A binder for this site on a bacterial HTH (helix-turn-helix) domain-containing protein faced a mixed chemical problem: covering greasy helical surfaces while accommodating the arginines and glutamines among them, which need water or polar partners.

The target sequence: MEEKEKRQYTNENQQTLIRVVRYLSQDILQPKTLKELTEALNLSRDVAFRTIWNLQDAGWVEEGAYGYRLSPAITTIADRLRQAVADTLKKYLPPDKDTLGQAEKEGVKDAAQN

The starting design, a 76-residue minibinder: MSEELLEKLLDVIQEMAILEAMSPLISSEDFEEMFEESRSRVRAIVEESGLSPSKKEIVIEIMENFLEDLRRKASQ

In silico complex, binder last:
């Protein structure tokens, strides 16, 4: 009973944070405006602004001239993990010839040199 | 494995990596729910993939190891 009530309240706040982060993560190079956030996620302007402000205050989001995006520190870490997972999967399940392996080697090049 | 399968799996891990980085902003209960959703998504993606059973087991093991590493980081 209490968990159900807590879940309803928590879901509204937490769901909004998660939805905004997921939206920004779909195209990490393209900033999104507050208007784009409200329209894409069907949020009120006040909710979107508060959510973005909390993410900015925590350092997860930065504002540029054309909108908001996830902090490069976060997206760099996520991209490195994405590449590590891809390399591991290719090691254990290599393409029969040369399908996905060649397309993904560009990420290894990025990781291999300082 | 196909490019489509690979991209679906990588999208799951990328999303969870981002959510792990923001885990101080969300409750541990919500993070655990998202973690369990991600495990279920990986299994669904793999089960629908057409890989042989032995290859499905390998992919699931790899993906769940990476997801568990993220879960461990989030609980620090």
């Amino acid at each position: 009973m209490e968990e159900k009530e807590k879940r309803q309240y928590t879901n509204e706040n937490q769901q909004t944070l998660i939805r905004v982060v997921r939206y920004l993560s779909q195209d990490i190079l393209q900033p999104k405006t507050l208007k784009e956030l409200t329209e894409a996620l069907n949020l009120s302007r006040d909710v979107a602004f508060r959510t973005i402000w909390n993410l900015q205050d925590a350092g997860w989001v930065e504002e540029g001239a054309y909108g908001y995006r996830l902090s490069p520190a976060i997206t760099t870490i996520a991209d490195r993990l994405r590449q590590a997972v891809a390399d591991t999967l290719k090691k254990y399940l290599p393409p029969d010839k040369d399908t996905l392996g060649q397309a993904e080697k560009e990420g290894v090049k990025d990781a291999a040199q300082n | 494995m196909s490019e489509e399968l690979l991209e679906k799996l990588l999208d799951v891990i990328q999303e969870m990596a981002i959510l792990e980085a923001m885990s101080p902003l969300i409750s541990s209960e919500d993070f655990e729910e998202m973690f369990e959703e991600s495990r279920s998504r990986v299994r669904a993606i793999v089960e629908e993939s057409g890989l042989s059973p032995s290859k499905k087991e390998i992919v699931i093991e790899i993906m769940e190891n990476f997801l568990e590493d993220l879960r461990r980081k989030a609980s620090q």

All structures and outcomes here were computational predictions, untested by experiment. Each mutant carried swaps in the binder and was compared with the incumbent, the best design up to that point.

## Mutant 1

The combination p.Glu3Val + p.Glu15Arg + p.Asp30Asn was computed to be neutral. In the binder's first helix, Arg15 gave up glutamate's salt bridge to target Arg22, and Val3 only grazed the target. In the second, Asn30 replaced packing against target Gln14 with hydrogen bonds to target Gln14 and Gln15. Gains may have offset losses, and the starting design stayed.

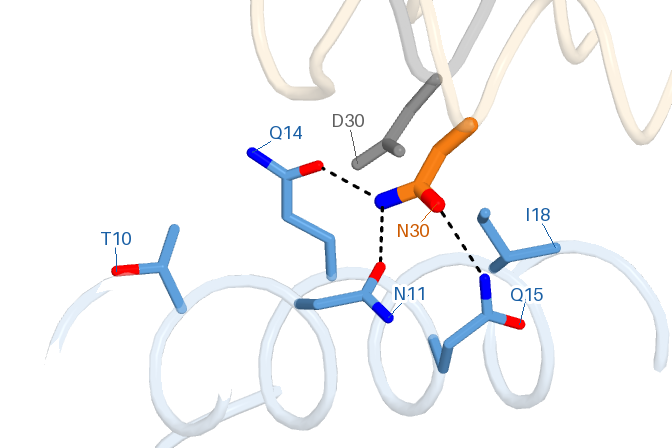
The binder's p.Asp30Asn near target Gln14, Gln15 and Ile18, with the old side chain gray, the new one orange and target residues blue. These views use one predicted model apiece and draw its polar contacts as dashes; the text counts only contacts that most of the models share.

## Mutant 2

Together, p.Glu15Lys + p.Glu29Gln + p.Met34Glu were computed to be unfavorable and were dropped. Binder position 15 again lost its salt bridge, while position 29 remained out of contact. Binder Glu34 paired with target Arg22 but also put a charge against the nonpolar target Ile18, a possible cost that was not tested separately.

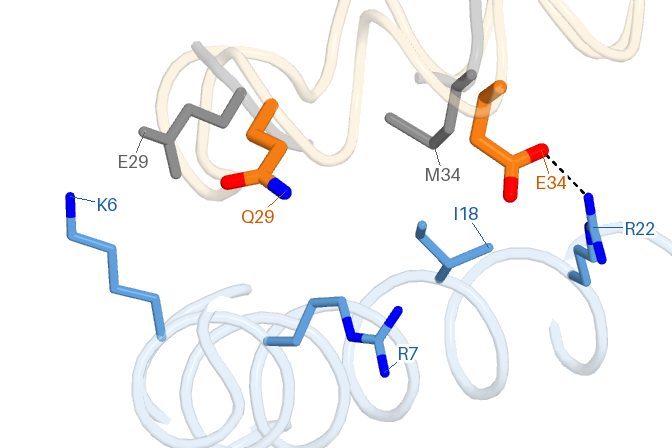
The swaps p.Met34Glu + p.Glu29Gln with target Lys6, Arg7, Ile18 and Arg22.

## Mutant 3

The pair p.Glu7Leu + p.Ile26Val was computed to be neutral. Binder Leu7 merely brushed target Arg82, as glutamate had. Val26, in a binder loop, settled against target Ile18, but the incumbent held.

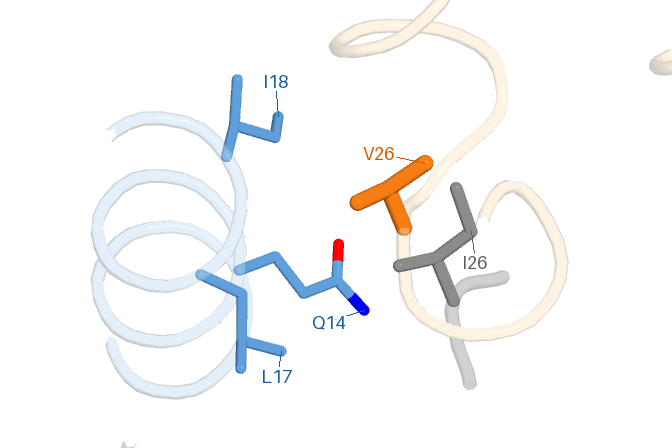
The swap p.Ile26Val beside target Gln14, Leu17 and Ile18.

## Mutant 4

Trimming the first helix's side chain with p.Ile13Val was computed to make little difference. Valine still reached target Leu81 and Val85, so isoleucine's extra carbon seemed dispensable.

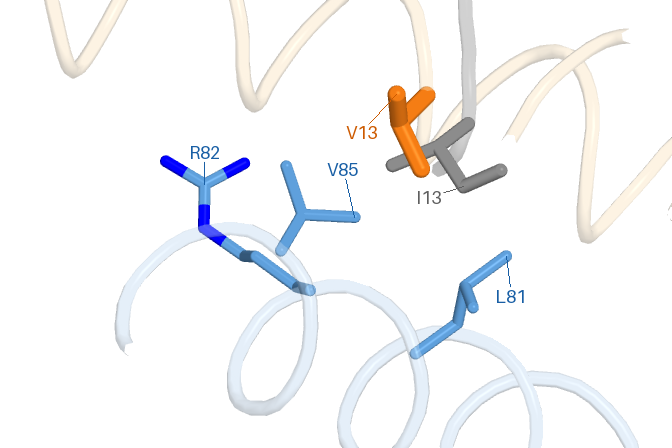
The swap p.Ile13Val with target Leu81, Arg82 and Val85.

## Mutant 5

In the third helix, p.Leu70Met was computed to be neutral. Flexible methionine lay against target Leu81 just as branched leucine had, preserving a nonpolar contact.

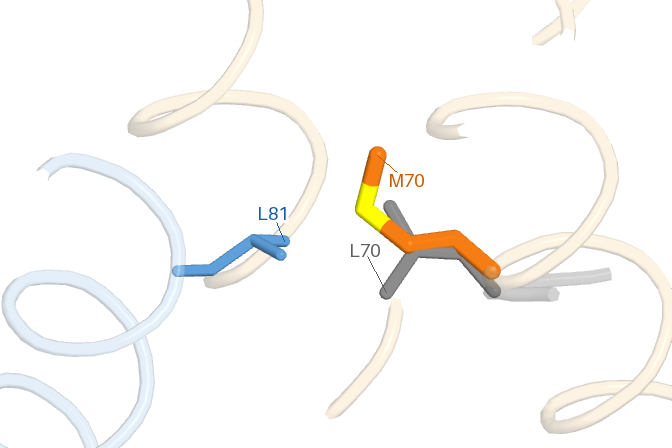
The swap p.Leu70Met next to target Leu81.

## Mutant 6

Lengthening an acid through p.Asp11Glu left the computed outcome essentially unchanged. Binder position 11 lost its salt bridge to target Arg82 while binder Glu7 gained one, suggesting that acids a helical turn apart could cover for each other.

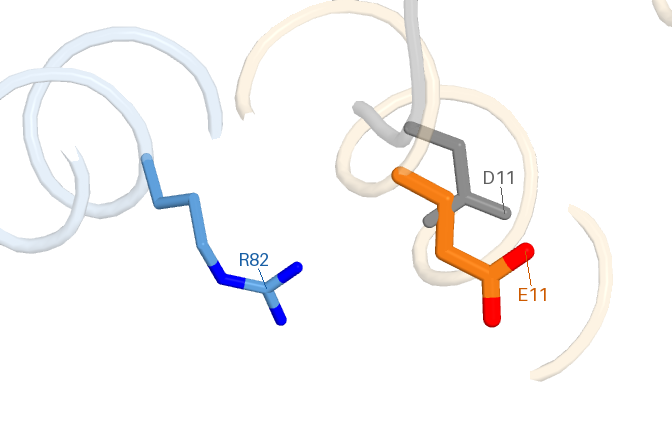
The swap p.Asp11Glu near target Arg82.

## Mutant 7

At the end of the first helix, p.Leu25Tyr was computed to be neutral. Leucine had touched target Ala58 and Trp60, whereas tyrosine kept only the tryptophan. The aromatic ring offered no evident advantage.

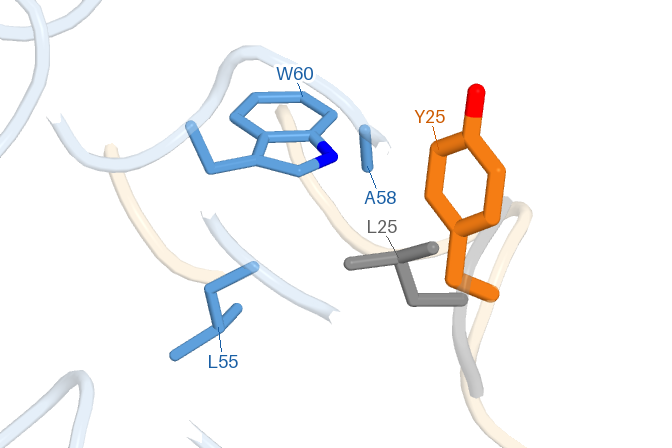
The swap p.Leu25Tyr with target Leu55, Ala58 and Trp60.

## Mutant 8

The single swap p.Leu19Phe was computed to be favorable, and this mutant became the incumbent. From the first helix, leucine had reached only target Ile18; phenylalanine spanned target Ile18, Val21 and Arg22. Its broad ring probably covered nonpolar surface that leucine had left open. Nearby, binder Ser27 gained a backbone hydrogen bond with target Gln14.

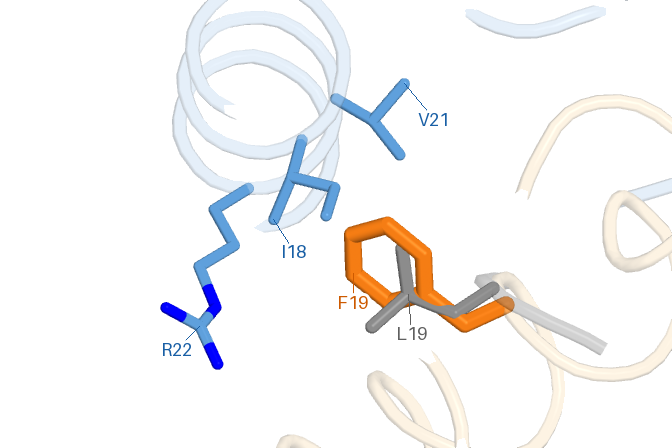
The swap p.Leu19Phe beside target Ile18, Val21 and Arg22.

## Mutant 9

On this background, p.Leu25Met was computed to be neutral and was not kept. Methionine retained target Ala58 and Trp60 but exchanged target Leu17 for Leu55, apparently an even hydrophobic trade.

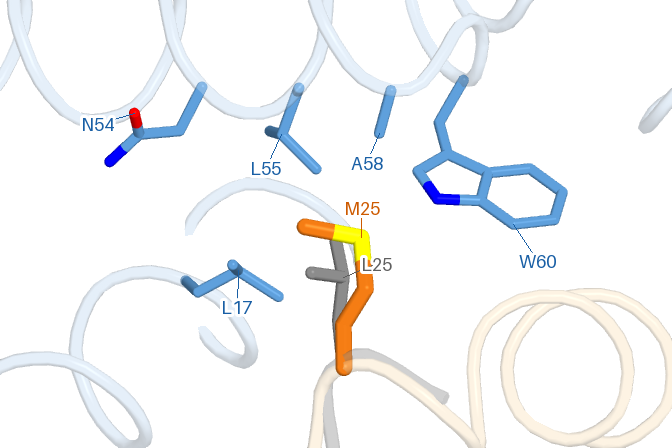
The swap p.Leu25Met among target Leu17, Leu55, Ala58 and Trp60.

## Mutant 10

For p.Met1Asn + p.Glu4Asp + p.Leu25Met, the computed result was no real change. Binder Met25 now reached both target Leu17 and Leu55. However, binder position 1 lost a backbone hydrogen bond with target Pro94, and binder position 4 stayed clear of the interface.

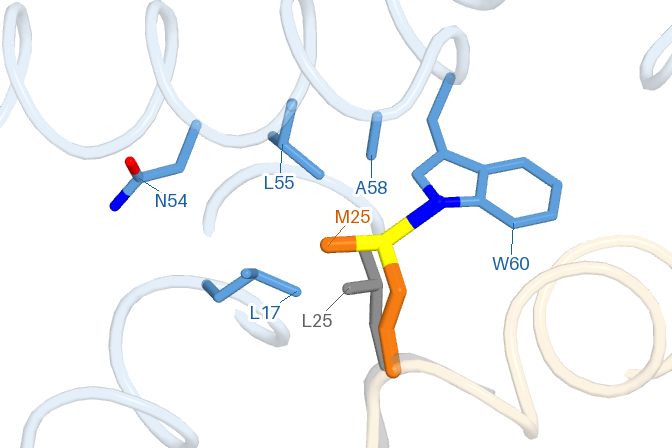
The swap p.Leu25Met with target Leu17, Asn54, Leu55, Ala58 and Trp60.

## Mutant 11

The trio p.Met22Val + p.Leu25Met + p.Asp30Ser was computed to be favorable, and all three were carried forward. The shorter binder Val22 kept target Trp60 but released target Val21 and Ile74. Binder Met25 added target Asn54 and Leu55 to leucine's contacts, while binder Ser30 lost aspartate's hydrogen bond to target Gln15 and only skimmed the surface.

Since p.Leu25Met alone had been neutral, smaller neighbors may have let methionine settle in, though either accompanying swap could have helped independently.

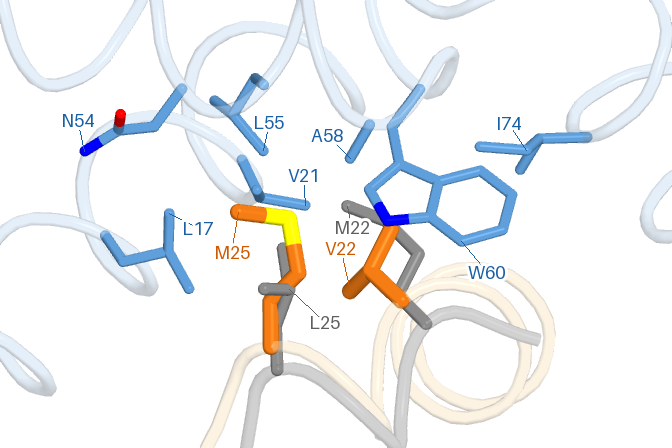
The swaps p.Leu25Met + p.Met22Val with target Val21, Asn54, Leu55, Trp60 and Ile74.

## Mutant 12

The set p.Leu10Phe + p.Gln14Lys + p.Glu29Arg was computed to be unfavorable and was discarded. Binder Phe10 kept leucine's packing partners, but target Arg82 lost hydrogen bonds with binder positions 10 and 14 and its salt bridge to binder Asp11. Reversing the charge at binder position 29 also broke a salt bridge to target Arg7. Stripping these arginines of partners was a plausible cause.

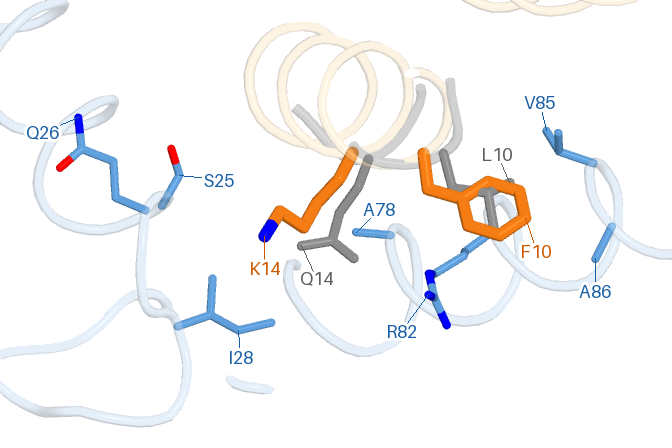
The swaps p.Leu10Phe + p.Gln14Lys near target Ser25, Ala78, Arg82 and Val85.

## Mutant 13

A loop swap, p.Leu51Trp, was computed to be neutral. Tryptophan rested on target Leu93 as leucine had, so its extra bulk found no additional partner.

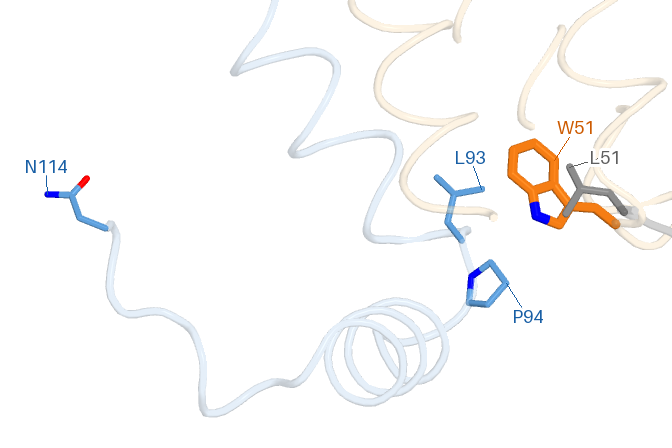
The swap p.Leu51Trp beside target Leu93 and Pro94.

## Mutant 14

Combining p.Leu6Arg + p.Met34Leu was computed to be favorable, giving a new incumbent. Binder Arg6 largely withdrew from target Leu89, which gained binder Met1 and Met63 as partners but lost binder Val59. Binder Leu34 kept methionine's contact with target Ile18. These shifts did not clearly explain the gain, and neither swap was tested alone.

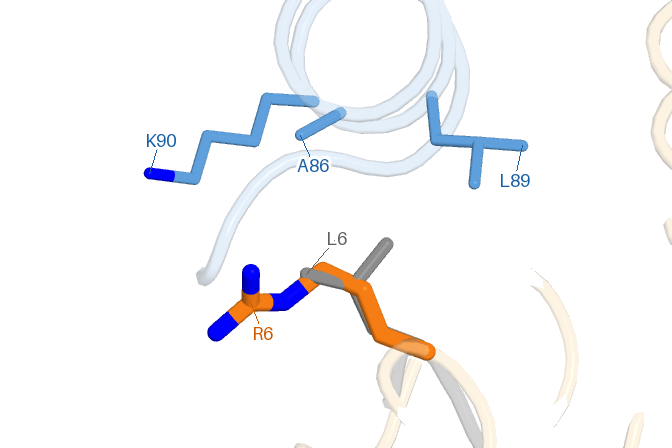
The swap p.Leu6Arg with target Ala86, Leu89 and Lys90.

## Mutant 15

Two loop swaps, p.Ser2Glu + p.Ser27Thr, were computed to be neutral. Binder Thr27 preserved the backbone hydrogen bond to target Gln14 but traded serine's other hydrogen bond for packing. Binder Glu2 hardly reached target Pro94.

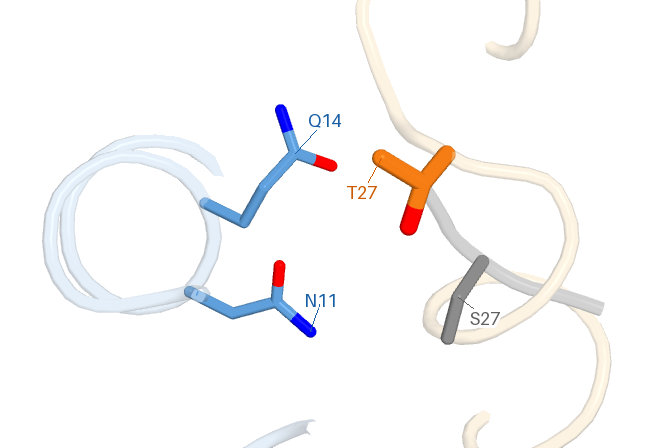
The swap p.Ser27Thr near target Asn11 and Gln14.

## Mutant 16

With p.Ser30Ile + p.Phe66Ala, the design was computed to be level with the incumbent. Binder Ile30 replaced a hydrogen bond to target Gln14 with packing across target Asn11, Gln14 and Ile18. Binder Ala66 surrendered most of the ring's contact with target Leu81, Val85 and Thr88. One change may have masked the other.

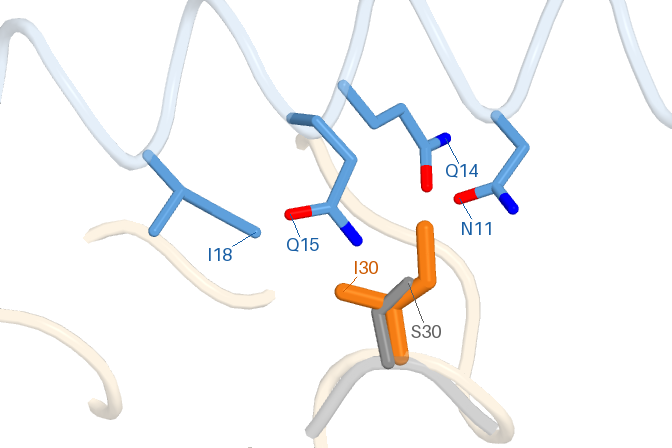
The swap p.Ser30Ile among target Asn11, Gln14, Gln15 and Ile18.

## Mutant 17

The polar swap p.Leu70Gln was computed to be neutral. Glutamine leaned on target Leu81 as leucine and methionine had, suggesting a tolerant position.

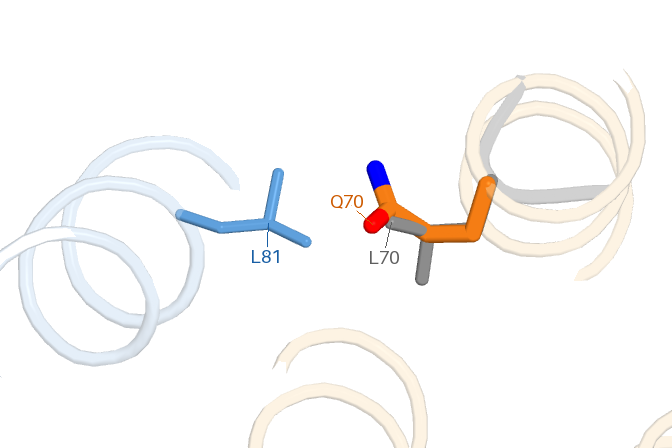
The swap p.Leu70Gln next to target Leu81.

## Mutant 18

The combination p.Met1Asp + p.Glu7Gln + p.Leu10Val was computed to be unfavorable, so the incumbent stood. Binder Asp1 abandoned target Leu89 and Leu93 and sat near the like-charged target Asp96. At target Arg82, binder Gln7 reduced a salt bridge to a hydrogen bond, and binder Val10 kept its packing but lost a backbone hydrogen bond. Any of these could have contributed.

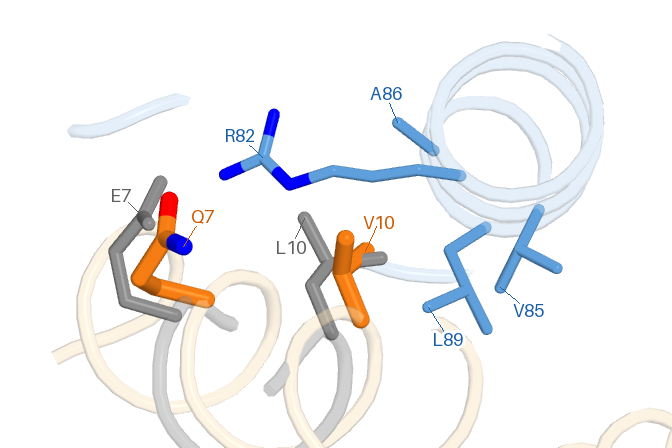
The swaps p.Leu10Val + p.Glu7Gln with target Arg82, Val85, Ala86 and Leu89.

## What the predictions favored

The overall best was mutant 14, computed to be far more favorable than the start, with a confidently predicted interface. It carried p.Leu6Arg + p.Leu19Phe + p.Met22Val + p.Leu25Met + p.Asp30Ser + p.Met34Leu.

Its sequence: MSEELREKLLDVIQEMAIFEAVSPMISSESFEELFEESRSRVRAIVEESGLSPSKKEIVIEIMENFLEDLRRKASQ

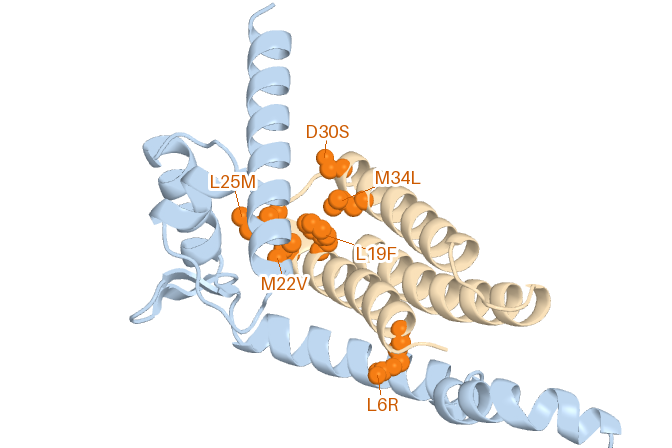
The whole final complex, with the target pale blue, the binder pale orange and side chains that differ from the start as orange spheres.

The predictions favored broad nonpolar coverage. The clearest case was an aromatic ring at binder position 19, over target Ile18, Val21 and Arg22. The binder's compact Val22 and flexible Met25 around target Trp60, small Ser30, Arg6 and Leu34 were favored only in combinations. Binder Leu10, Ile13, Ile62 and Met63 covered the target helix from Leu81 to Tyr92, while binder Ile18 met target Ile74 and Ala78.

The favored designs also supplied polar partners: binder Glu7, Asp11 and Gln14 for target Arg82, binder Glu15 and Glu37 for target Arg22, and binder Ser27 and Ser30 for target Gln14. Larger rings at binder positions 25 and 51 brought no predicted benefit. Judging from combined swaps, the predictions argued against depriving target Arg82 of partners or placing an acid beside target Ile18 or Asp96.